Notes on a Designed Minibinder for an Rpn Family Nuclease

A surface that is greasy in some places and charged in others poses an awkward problem for a small protein. The oily patches reward side chains that shed water, while the charged residues around them need partners of opposite charge or should be left in water. The surface here belongs to an Rpn family recombination-promoting nuclease/putative transposase from uncultured Acetatifactor sp., possibly one domain of it. The binder is a 66-residue minibinder built largely from strands. All the structures and binding outcomes below are computed predictions, with no laboratory affinity measurements behind them.

Target sequence: MSLIEHKTAPDYNVCMQVFRYMVYIWETYEREAETVQEGMSKRQGFLYPPILPIVYYEGARQWNVPLNFRSRIREGQTFGKYLPDFEYYLVPLRDFSNEALMEKGDEISLVMMINKLQTAEDVEKFRKLFMRPRYAP

Starting binder sequence: RKLRITRRRRRLGDNPVDIKRITDENGNVLFILLDVIMSDDYDDSEDGDFVLDLDVDTGDYTFRKQ

Structure prediction before any mutation:
């Protein structure tokens, strides 16, 4: 499962925004499990789904925001293991274009192109990529 | 290679979330994608549930709103 956060400028609070959404997704998952069967989320074997936080950056400025959550916490190393920590996966604009994703051609790149499809118009534009000559510079 | 993409819009607090499920032609779930939509990055006038059947080798598709 991937969480995607879209940014047009550097945001030093992005990791907190992502963390808030990760917690909300896990809470929703827990509530849905309780709707199926009472007590399911309290079982010893109950596990939350993994979430991969991804930040798409479309801005021109250098992204100089730290990748890890604990860098946003005052004296985060003092309590070390007692504080939450995670990293987000940064995807710069040049790596998100359909041209870059098609050139890379891997499964994750295909999934990223599919995730960009929001309307029938988007899908038609995607189809037209297969009609282009491959010889163009 | 034929894929089915289902998109469902849900709310995560006050933010819309697009949930896409990508399945193969045998019904196996390949990916579940969550996209949390920030208010300045998304035109939600185009939101809605849909089913997309897509051939990723040719671009042939059918698109159905639900």

In the starting model, binder Phe63, on strand 5, packs against target Thr119, Ala120 and Val123. Its neighbor Tyr61 covers Val123, Glu124 and Arg127 and hydrogen-bonds to Glu124. At the other end, binder Arg1 and Arg10 form salt bridges with target Glu107 and Glu32. Each variant below is compared with the best design so far, which at first is this one.

When we compare it with the starting design, has the F63Y variant improved binding to the target? No, predicted binding declines. Phe63 sits among Thr119, Ala120 and Val123 of the target, and the model can't place Tyr63 there reliably. The swap keeps the ring but adds a polar hydroxyl, which probably suits this mostly oily spot less well. The starting design remains the best so far.

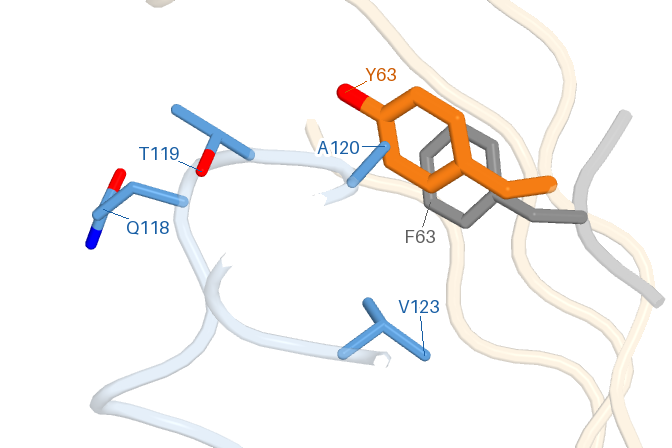
Close-up of F63Y, with the old side chain in gray, the new one in orange and target residues Gln118, Thr119, Ala120 and Val123 in blue. Only one of the repeated predictions is pictured each time, with dashes for its possible hydrogen bonds; the text follows the consensus of the predictions, so the two can differ.

Does Y61R improve binding to the target? No, it is predicted to make binding much worse. Tyr61 both packs on Val123, Glu124 and Arg127 and hydrogen-bonds to Glu124, whereas Arg61 has no dependable position. An arginine might be expected to welcome Glu124, but it gives up the aromatic ring and brings a positive charge near target Arg127, a likely reason for the loss. The starting design stays in place.

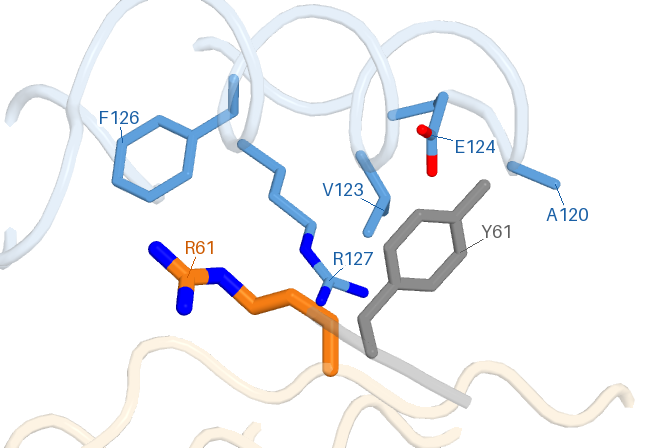
Close-up of Y61R, with target residues Ala120, Val123, Glu124, Phe126 and Arg127.

What is the best estimate for L3N together with F63Y: does the pair strengthen, weaken or preserve binding? It weakens it, by a wide margin in this estimate. Binder Leu3, on strand 1, only grazes target Ile114 to begin with, while Phe63 has its fuller packing on Thr119, Ala120 and Val123. Neither replacement is placed with confidence. F63Y is already predicted to hurt alone, and trading an oily leucine for a polar asparagine may add to that, though L3N was never tried by itself. The pair is not carried forward.

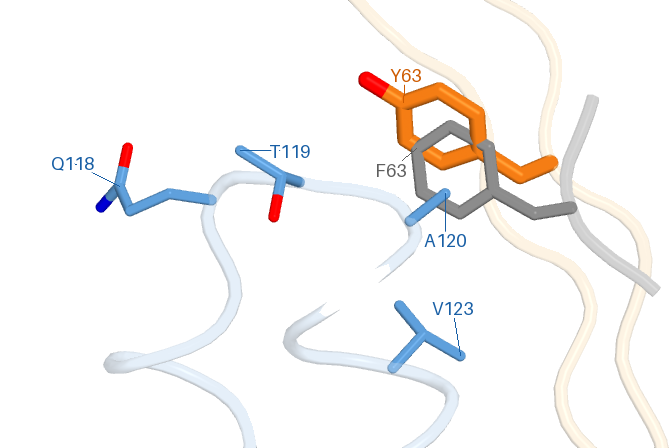
Close-up of F63Y in the variant that also carries L3N, with target residues Gln118, Thr119, Ala120 and Val123.

Compared with the best design so far, has the D57M variant improved binding? No, binding is predicted to decline. Asp57 lies in a loop near the end of strand 4, where it makes only marginal contact with target Phe130. Met57 is oily and might seem a better match for that ring, yet it finds no lasting contact with the target. So little is touched before or after that the contacts don't explain the loss. The starting design is kept.

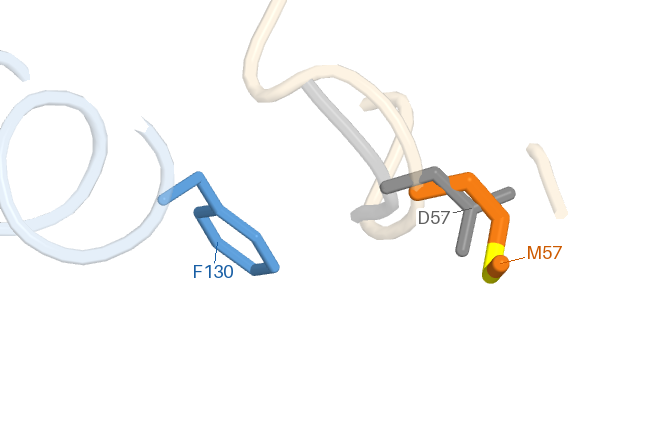
Close-up of D57M, with target residue Phe130.

Does Y61K improve binding to the target? No, it is expected to make binding far worse. This swap returns to the tyrosine that packs on Val123, Glu124 and Arg127, and Lys61 can't be positioned reliably in its place. As with arginine, a positive charge opposite Glu124 doesn't appear to make up for the missing aromatic surface. The best design so far is still the starting one.

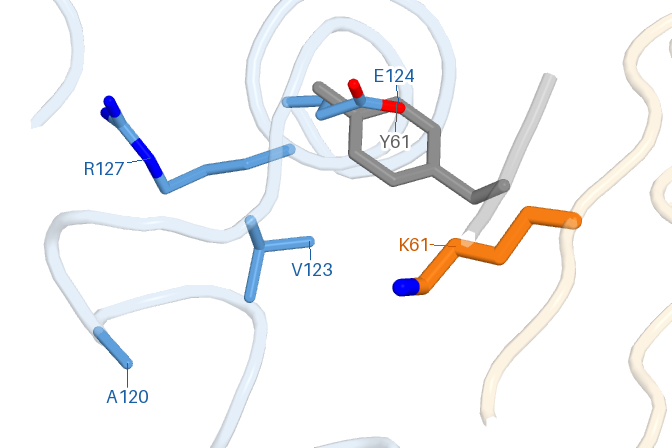
Close-up of Y61K, with target residues Ala120, Val123, Glu124 and Arg127.

Would R10N plus Y61K strengthen, weaken or preserve binding? The estimate is that it weakens it greatly. Arg10, on strand 1, forms a salt bridge with target Glu32, and neutral asparagine cannot replace that charge pairing. Tyr61 again loses its place over Val123, Glu124 and Arg127. Both new side chains are uncertain in the model. Since Y61K alone is already predicted to be very damaging, the share due to R10N can't be read from this variant, and the starting design stands.

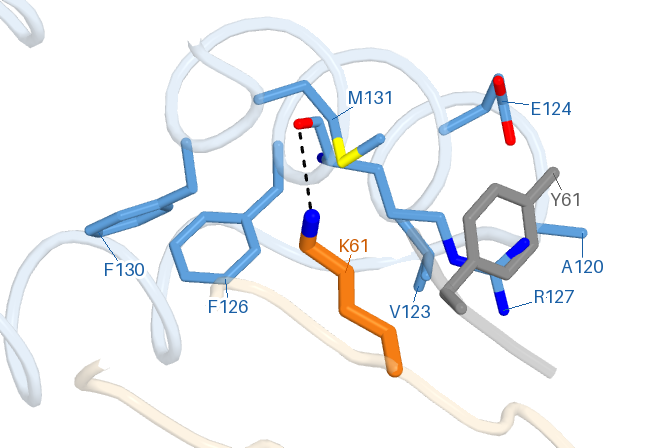
Close-up of Y61K in the variant that also carries R10N, with target residues Ala120, Val123, Glu124, Phe126, Arg127, Phe130 and Met131.

Set against the best design so far, has the D41P variant improved binding? No, predicted binding is on a par. Asp41 sits in a loop and only brushes target His6 and Thr8, and Pro41 keeps no lasting contact. Elsewhere, binder Asp35 gains packing on target Ile4 and His6 and a hydrogen bond to His6. Those gains may offset the small loss, but they bring no predicted advantage, so the starting design is retained.

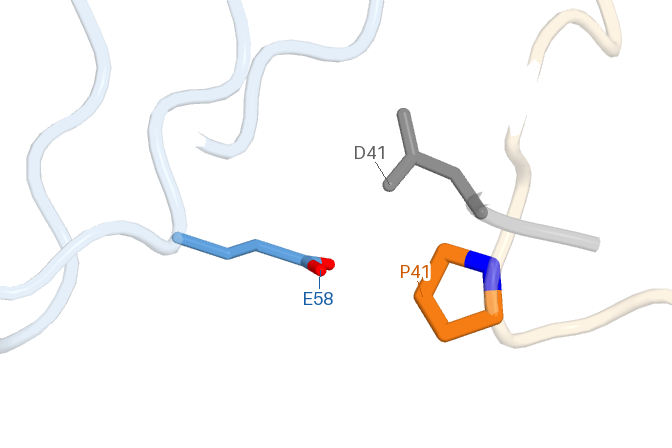
Close-up of D41P, with the old binder laid onto the new pose and target residue Glu58 drawn.

Do K20N and Y61N together improve binding to the target? No, they are predicted to make it far worse. Lys20, on strand 2, packs on target Asn115 and hydrogen-bonds to both its side chain and its backbone. Tyr61 does its usual work at Val123, Glu124 and Arg127. Neither asparagine settles into a trustworthy position. Asparagine is shorter than lysine and lacks tyrosine's ring, so both sites plausibly lose reach or coverage, but the pair doesn't show how much each contributes. Nothing is carried forward.

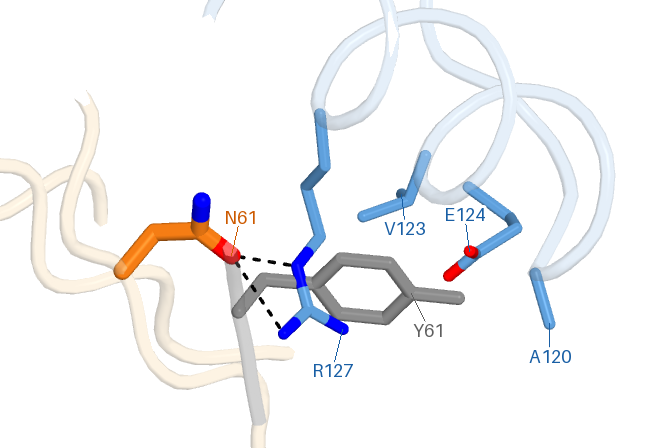
Close-up of Y61N in the variant that also carries K20N, with target residues Ala120, Val123, Glu124 and Arg127.

What should we expect from I5V with L54Y: stronger, weaker or preserved binding? Weaker, by this estimate. Ile5 on strand 1 packs on target Ile114, and Leu54 on strand 4 packs on target Phe126. The model is unsure where Val5 and Tyr54 go. Valine offers less oily surface than isoleucine, and tyrosine brings bulk and a polar group where leucine had neither. Either could be at fault, and the best design so far does not change.

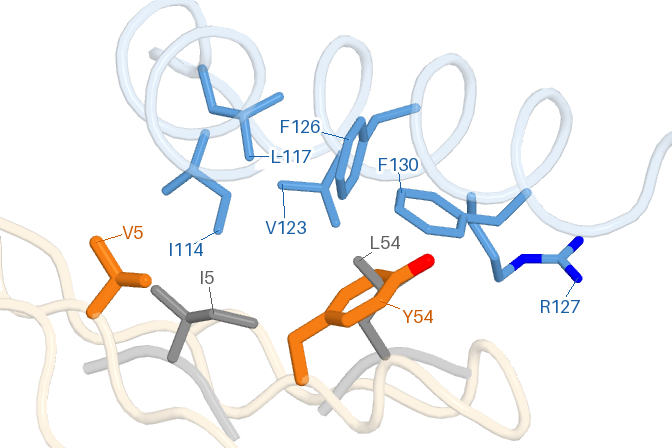
Close-up of L54Y and I5V, with target residues Ile114, Leu117, Val123, Phe126, Arg127 and Phe130.

When compared with the starting design, has the variant with D18N and D35V improved binding? Yes, predicted binding improves by a large margin. Asp18, on strand 2, hardly meets target Gln118, and Asn18 is much the same. Asp35, on strand 3, had only fleeting contacts with Ile4, Asn115 and Gln118, whereas Val35 packs on target Ile54. The binder also shifts on the surface: Arg10 now packs on Tyr21, Leu12 on Gln17, and Arg21 forms a salt bridge with Glu32. Lys20 gives up its side-chain contacts with Asn115, and Leu34 its packing on Ile25. Replacing a charge with an oily side chain beside Ile54 is a plausible cause, but the two swaps were not separated. Both are carried forward in the new best design so far.

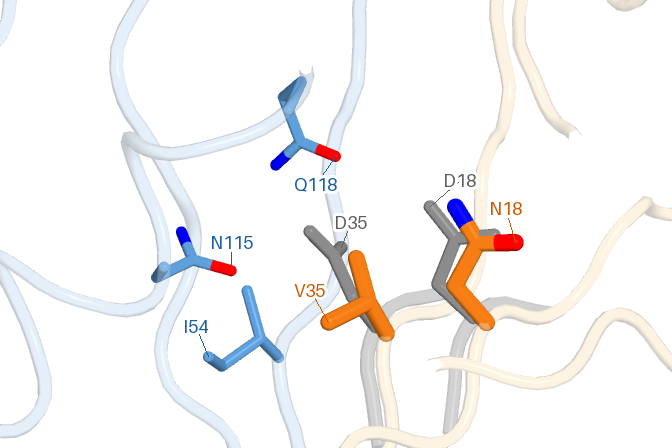
Close-up of D35V and D18N, with the old binder laid onto the new pose and target residues Ile54, Asn115 and Gln118 drawn.

Does L34V with T58F improve binding to the target? No, it is predicted to make binding far worse. In the new best design, Leu34 on strand 3 packs on target Val18 and Tyr21, and its backbone pairs with Leu52 and Ile54. Thr58, in a loop, barely meets Phe130. Neither Val34 nor Phe58 is placed with confidence. Valine is smaller than leucine and may fill the space less well, though the added phenylalanine could also be to blame. The design with Asn18 and Val35 stays the best so far.

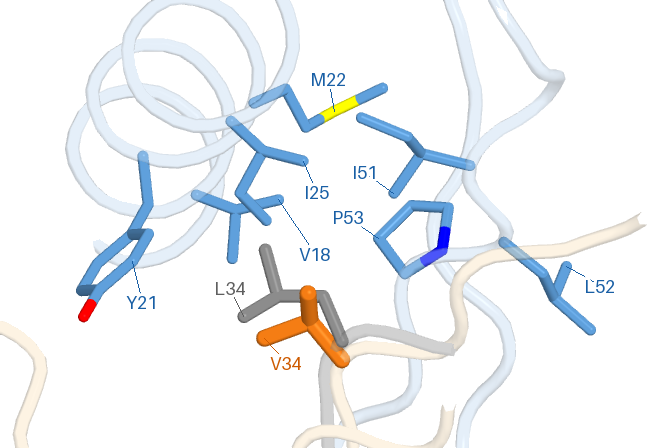
Close-up of L34V, with the variant laid onto the earlier design's pose and target residues Val18, Tyr21, Met22, Ile25, Ile51, Leu52 and Pro53 drawn.

Does L34I with S39G strengthen, weaken or preserve binding? It weakens it severely, by this estimate. Ile34 no longer pairs its backbone with Leu52 and Ile54. It pairs with target Ser2 and Ile4 instead and packs on Leu3 and Ile25, much as residue 34 did in the starting design. Ser39, in a loop, had packed on Tyr56 and Glu58 and hydrogen-bonded to Glu58, and Gly39, with no side chain, has no lasting contact. The return to the older arrangement probably matters, but which swap prompts it is unclear. The best design so far is unchanged.

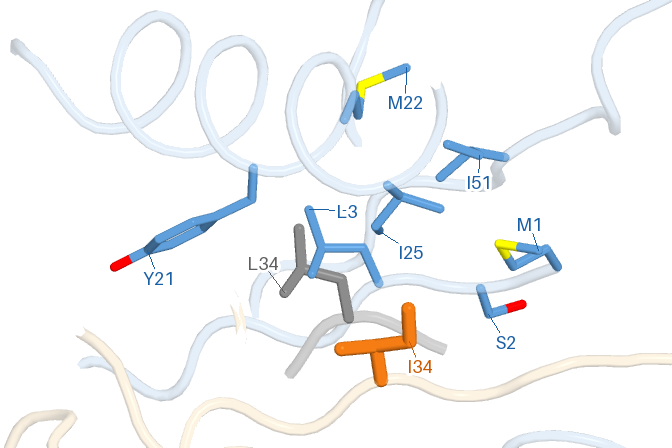
Close-up of L34I in the variant that also carries S39G, with target residues Met1, Ser2, Leu3, Tyr21, Met22, Ile25 and Ile51.

Against the best design so far, has the L30Y variant improved binding? No, binding is predicted to decline sharply. Leu30, at the start of strand 3, makes only slight contact with target Pro50, and Tyr30 has no reliable position. With so little contact at stake, the interface doesn't explain so large a loss. The leucine is kept.

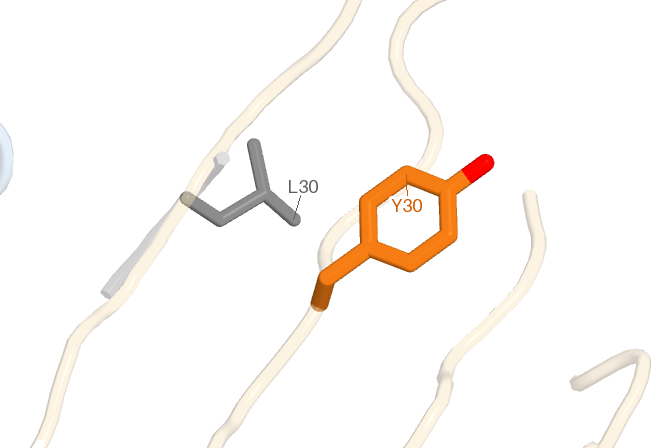
Close-up of L30Y, with the variant laid onto the earlier design's pose and no target residue near enough to be drawn.

Do I19V and V35T together improve binding? No, they are predicted to make it far worse. Val19, on strand 2, keeps the packing on target Tyr21 and Ile25 that Ile19 had. Thr35 still packs on Ile54, and even adds Tyr56 and a hydrogen bond to Asn115. Meanwhile binder Asp40 loses its packing on His6 and its backbone hydrogen bond to Thr8. Those losses may contribute, but the local contacts look at least as good as before and do not account for the size of the drop. Ile19 and Val35 stay.

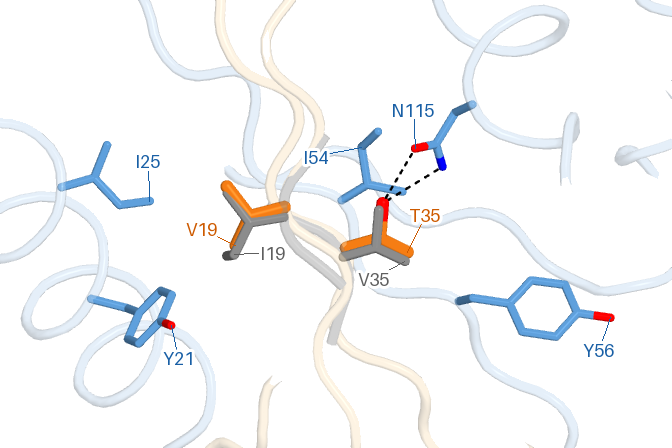
Close-up of V35T and I19V, with target residues Tyr21, Ile25, Ile54, Tyr56 and Asn115.

What is the best estimate for L33P: stronger, weaker or preserved binding? Much weaker, by this estimate. Leu33, in the middle of strand 3, packs on target Leu52, Val111 and Asn115, and Pro33 can't be placed with any confidence. Proline lacks the backbone hydrogen that strands use for pairing, so it probably disturbs the strand as well as removing leucine's oily surface. The best design so far keeps Leu33.

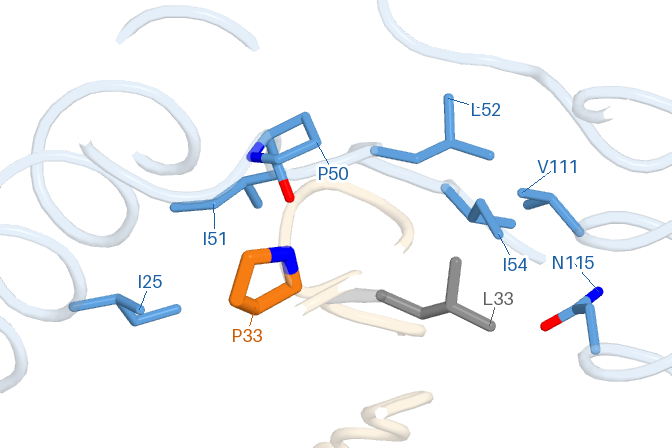
Close-up of L33P, with the variant laid onto the earlier design's pose and target residues Ile25, Pro50, Ile51, Leu52, Ile54, Val111 and Asn115 drawn.

Compared with the best design so far, has the variant with R21K and D57E improved binding? No, binding is predicted to be on a par. Arg21, on strand 2, forms a salt bridge with target Glu32, while Lys21, though also positive, has no steady partner. Glu57 keeps the acidic character of Asp57 and its faint contact with Phe130. The salt bridge may therefore add little to predicted binding, unless the second swap hides a cost. Neither is carried forward.

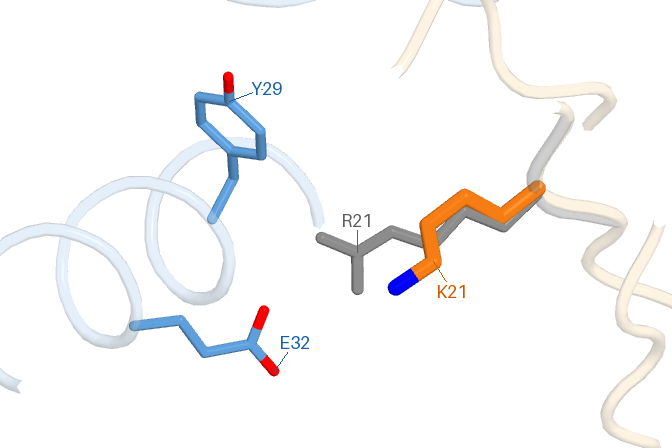
Close-up of R21K in the variant that also carries D57E, with target residues Tyr29 and Glu32.

Does M38F improve binding to the target? Yes, it is predicted to. Met38, near the end of strand 3, already packs on target Asp11, Val55, Tyr57 and Trp63, and its backbone pairs with Tyr56 and Glu58. Phe38 keeps all of that and also reaches Val14. Lys20 gains hydrogen bonds to the backbone of Ile114 and Leu117, while Leu34 loses its packing on Val18. A flat aromatic ring probably suits this pocket of oily and aromatic residues. M38F joins D18N and D35V in the new best design so far.

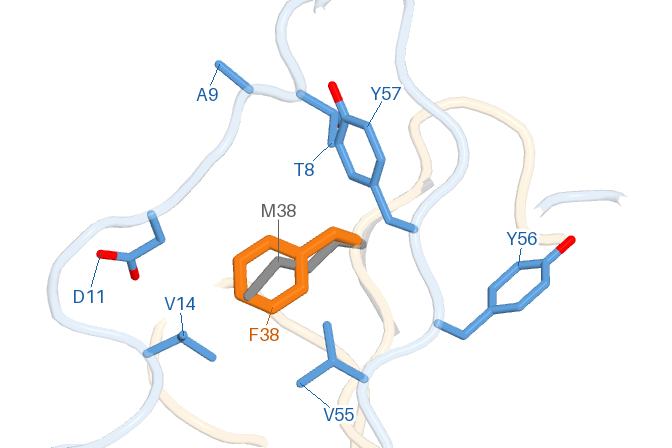
Close-up of M38F, with target residues Thr8, Ala9, Asp11, Val14, Val55, Tyr56 and Tyr57.

Would N26D and G48S together strengthen, weaken or preserve binding? They preserve it, by this estimate. Both positions lie in loops, and neither has steady contact with the target before or after the swaps. That fits the flat result, even though N26D adds a negative charge. The pair is not adopted.

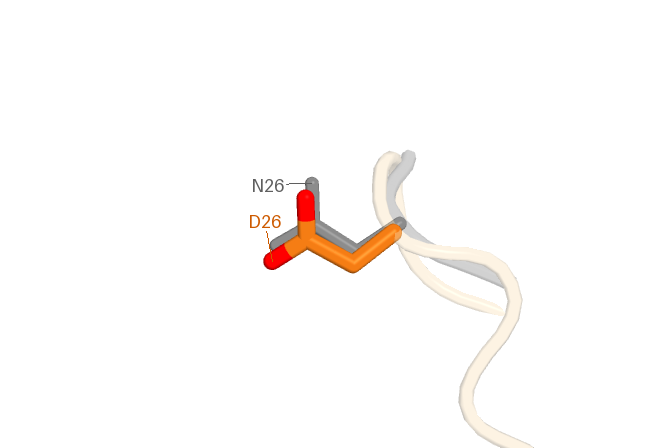
Close-up of N26D in the variant that also carries G48S, with no target residue near enough to be drawn.

That leaves the design with D18N, D35V and M38F as the overall best, predicted to bind far better than the starting design.

Final binder sequence: RKLRITRRRRRLGDNPVNIKRITDENGNVLFILLVVIFSDDYDDSEDGDFVLDLDVDTGDYTFRKQ

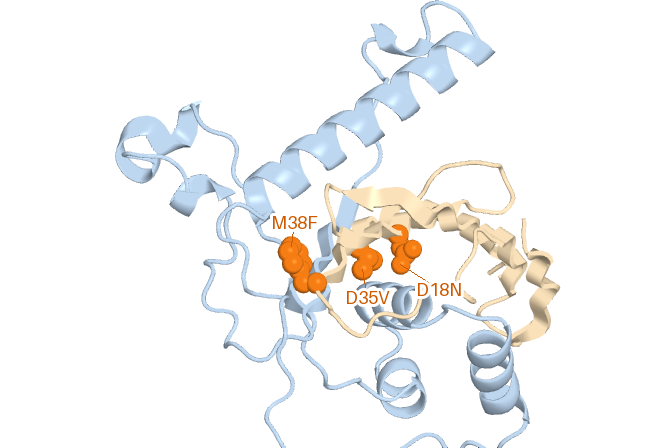
The whole final complex, with the target in pale blue, the binder in pale orange and the side chains that differ from the start as orange spheres.

What does this target want from a binder? The predictions favor a strand 3 that lies along target residues 50 to 58, pairing backbones and presenting oily side chains. Position 38 has the clearest lesson: an aromatic phenylalanine is favored over methionine among Val14, Val55, Tyr57 and Trp63. Valine looks good at 35, beside Ile54, although each test there came with a second swap. Leucine is favored at 33, where proline does badly, and probably at 34, where valine and isoleucine were tried only in company.

Strand 5 is the second anchor. Position 61 calls for tyrosine, whose ring and hydrogen bond to Glu124 are not replaced by the charge of lysine or arginine. Position 63 favors phenylalanine over tyrosine. Ile5 and Leu54 also seem worth keeping, on less certain evidence.

Charge matters more selectively. Lys20 reaches the target's backbone around Ile114 to Leu117 in the final model, and Asp40 hydrogen-bonds with His6, Lys7 and Thr8, so both are sensible to keep, though neither was tested alone. The salt bridge from Arg21 to Glu32 appears less critical. The things to avoid are polar or charged replacements for the buried rings, and proline within strand 3. Even quiet-looking positions deserve care: Leu30 and Asp57 barely meet the target, yet L30Y and D57M are both predicted to weaken binding.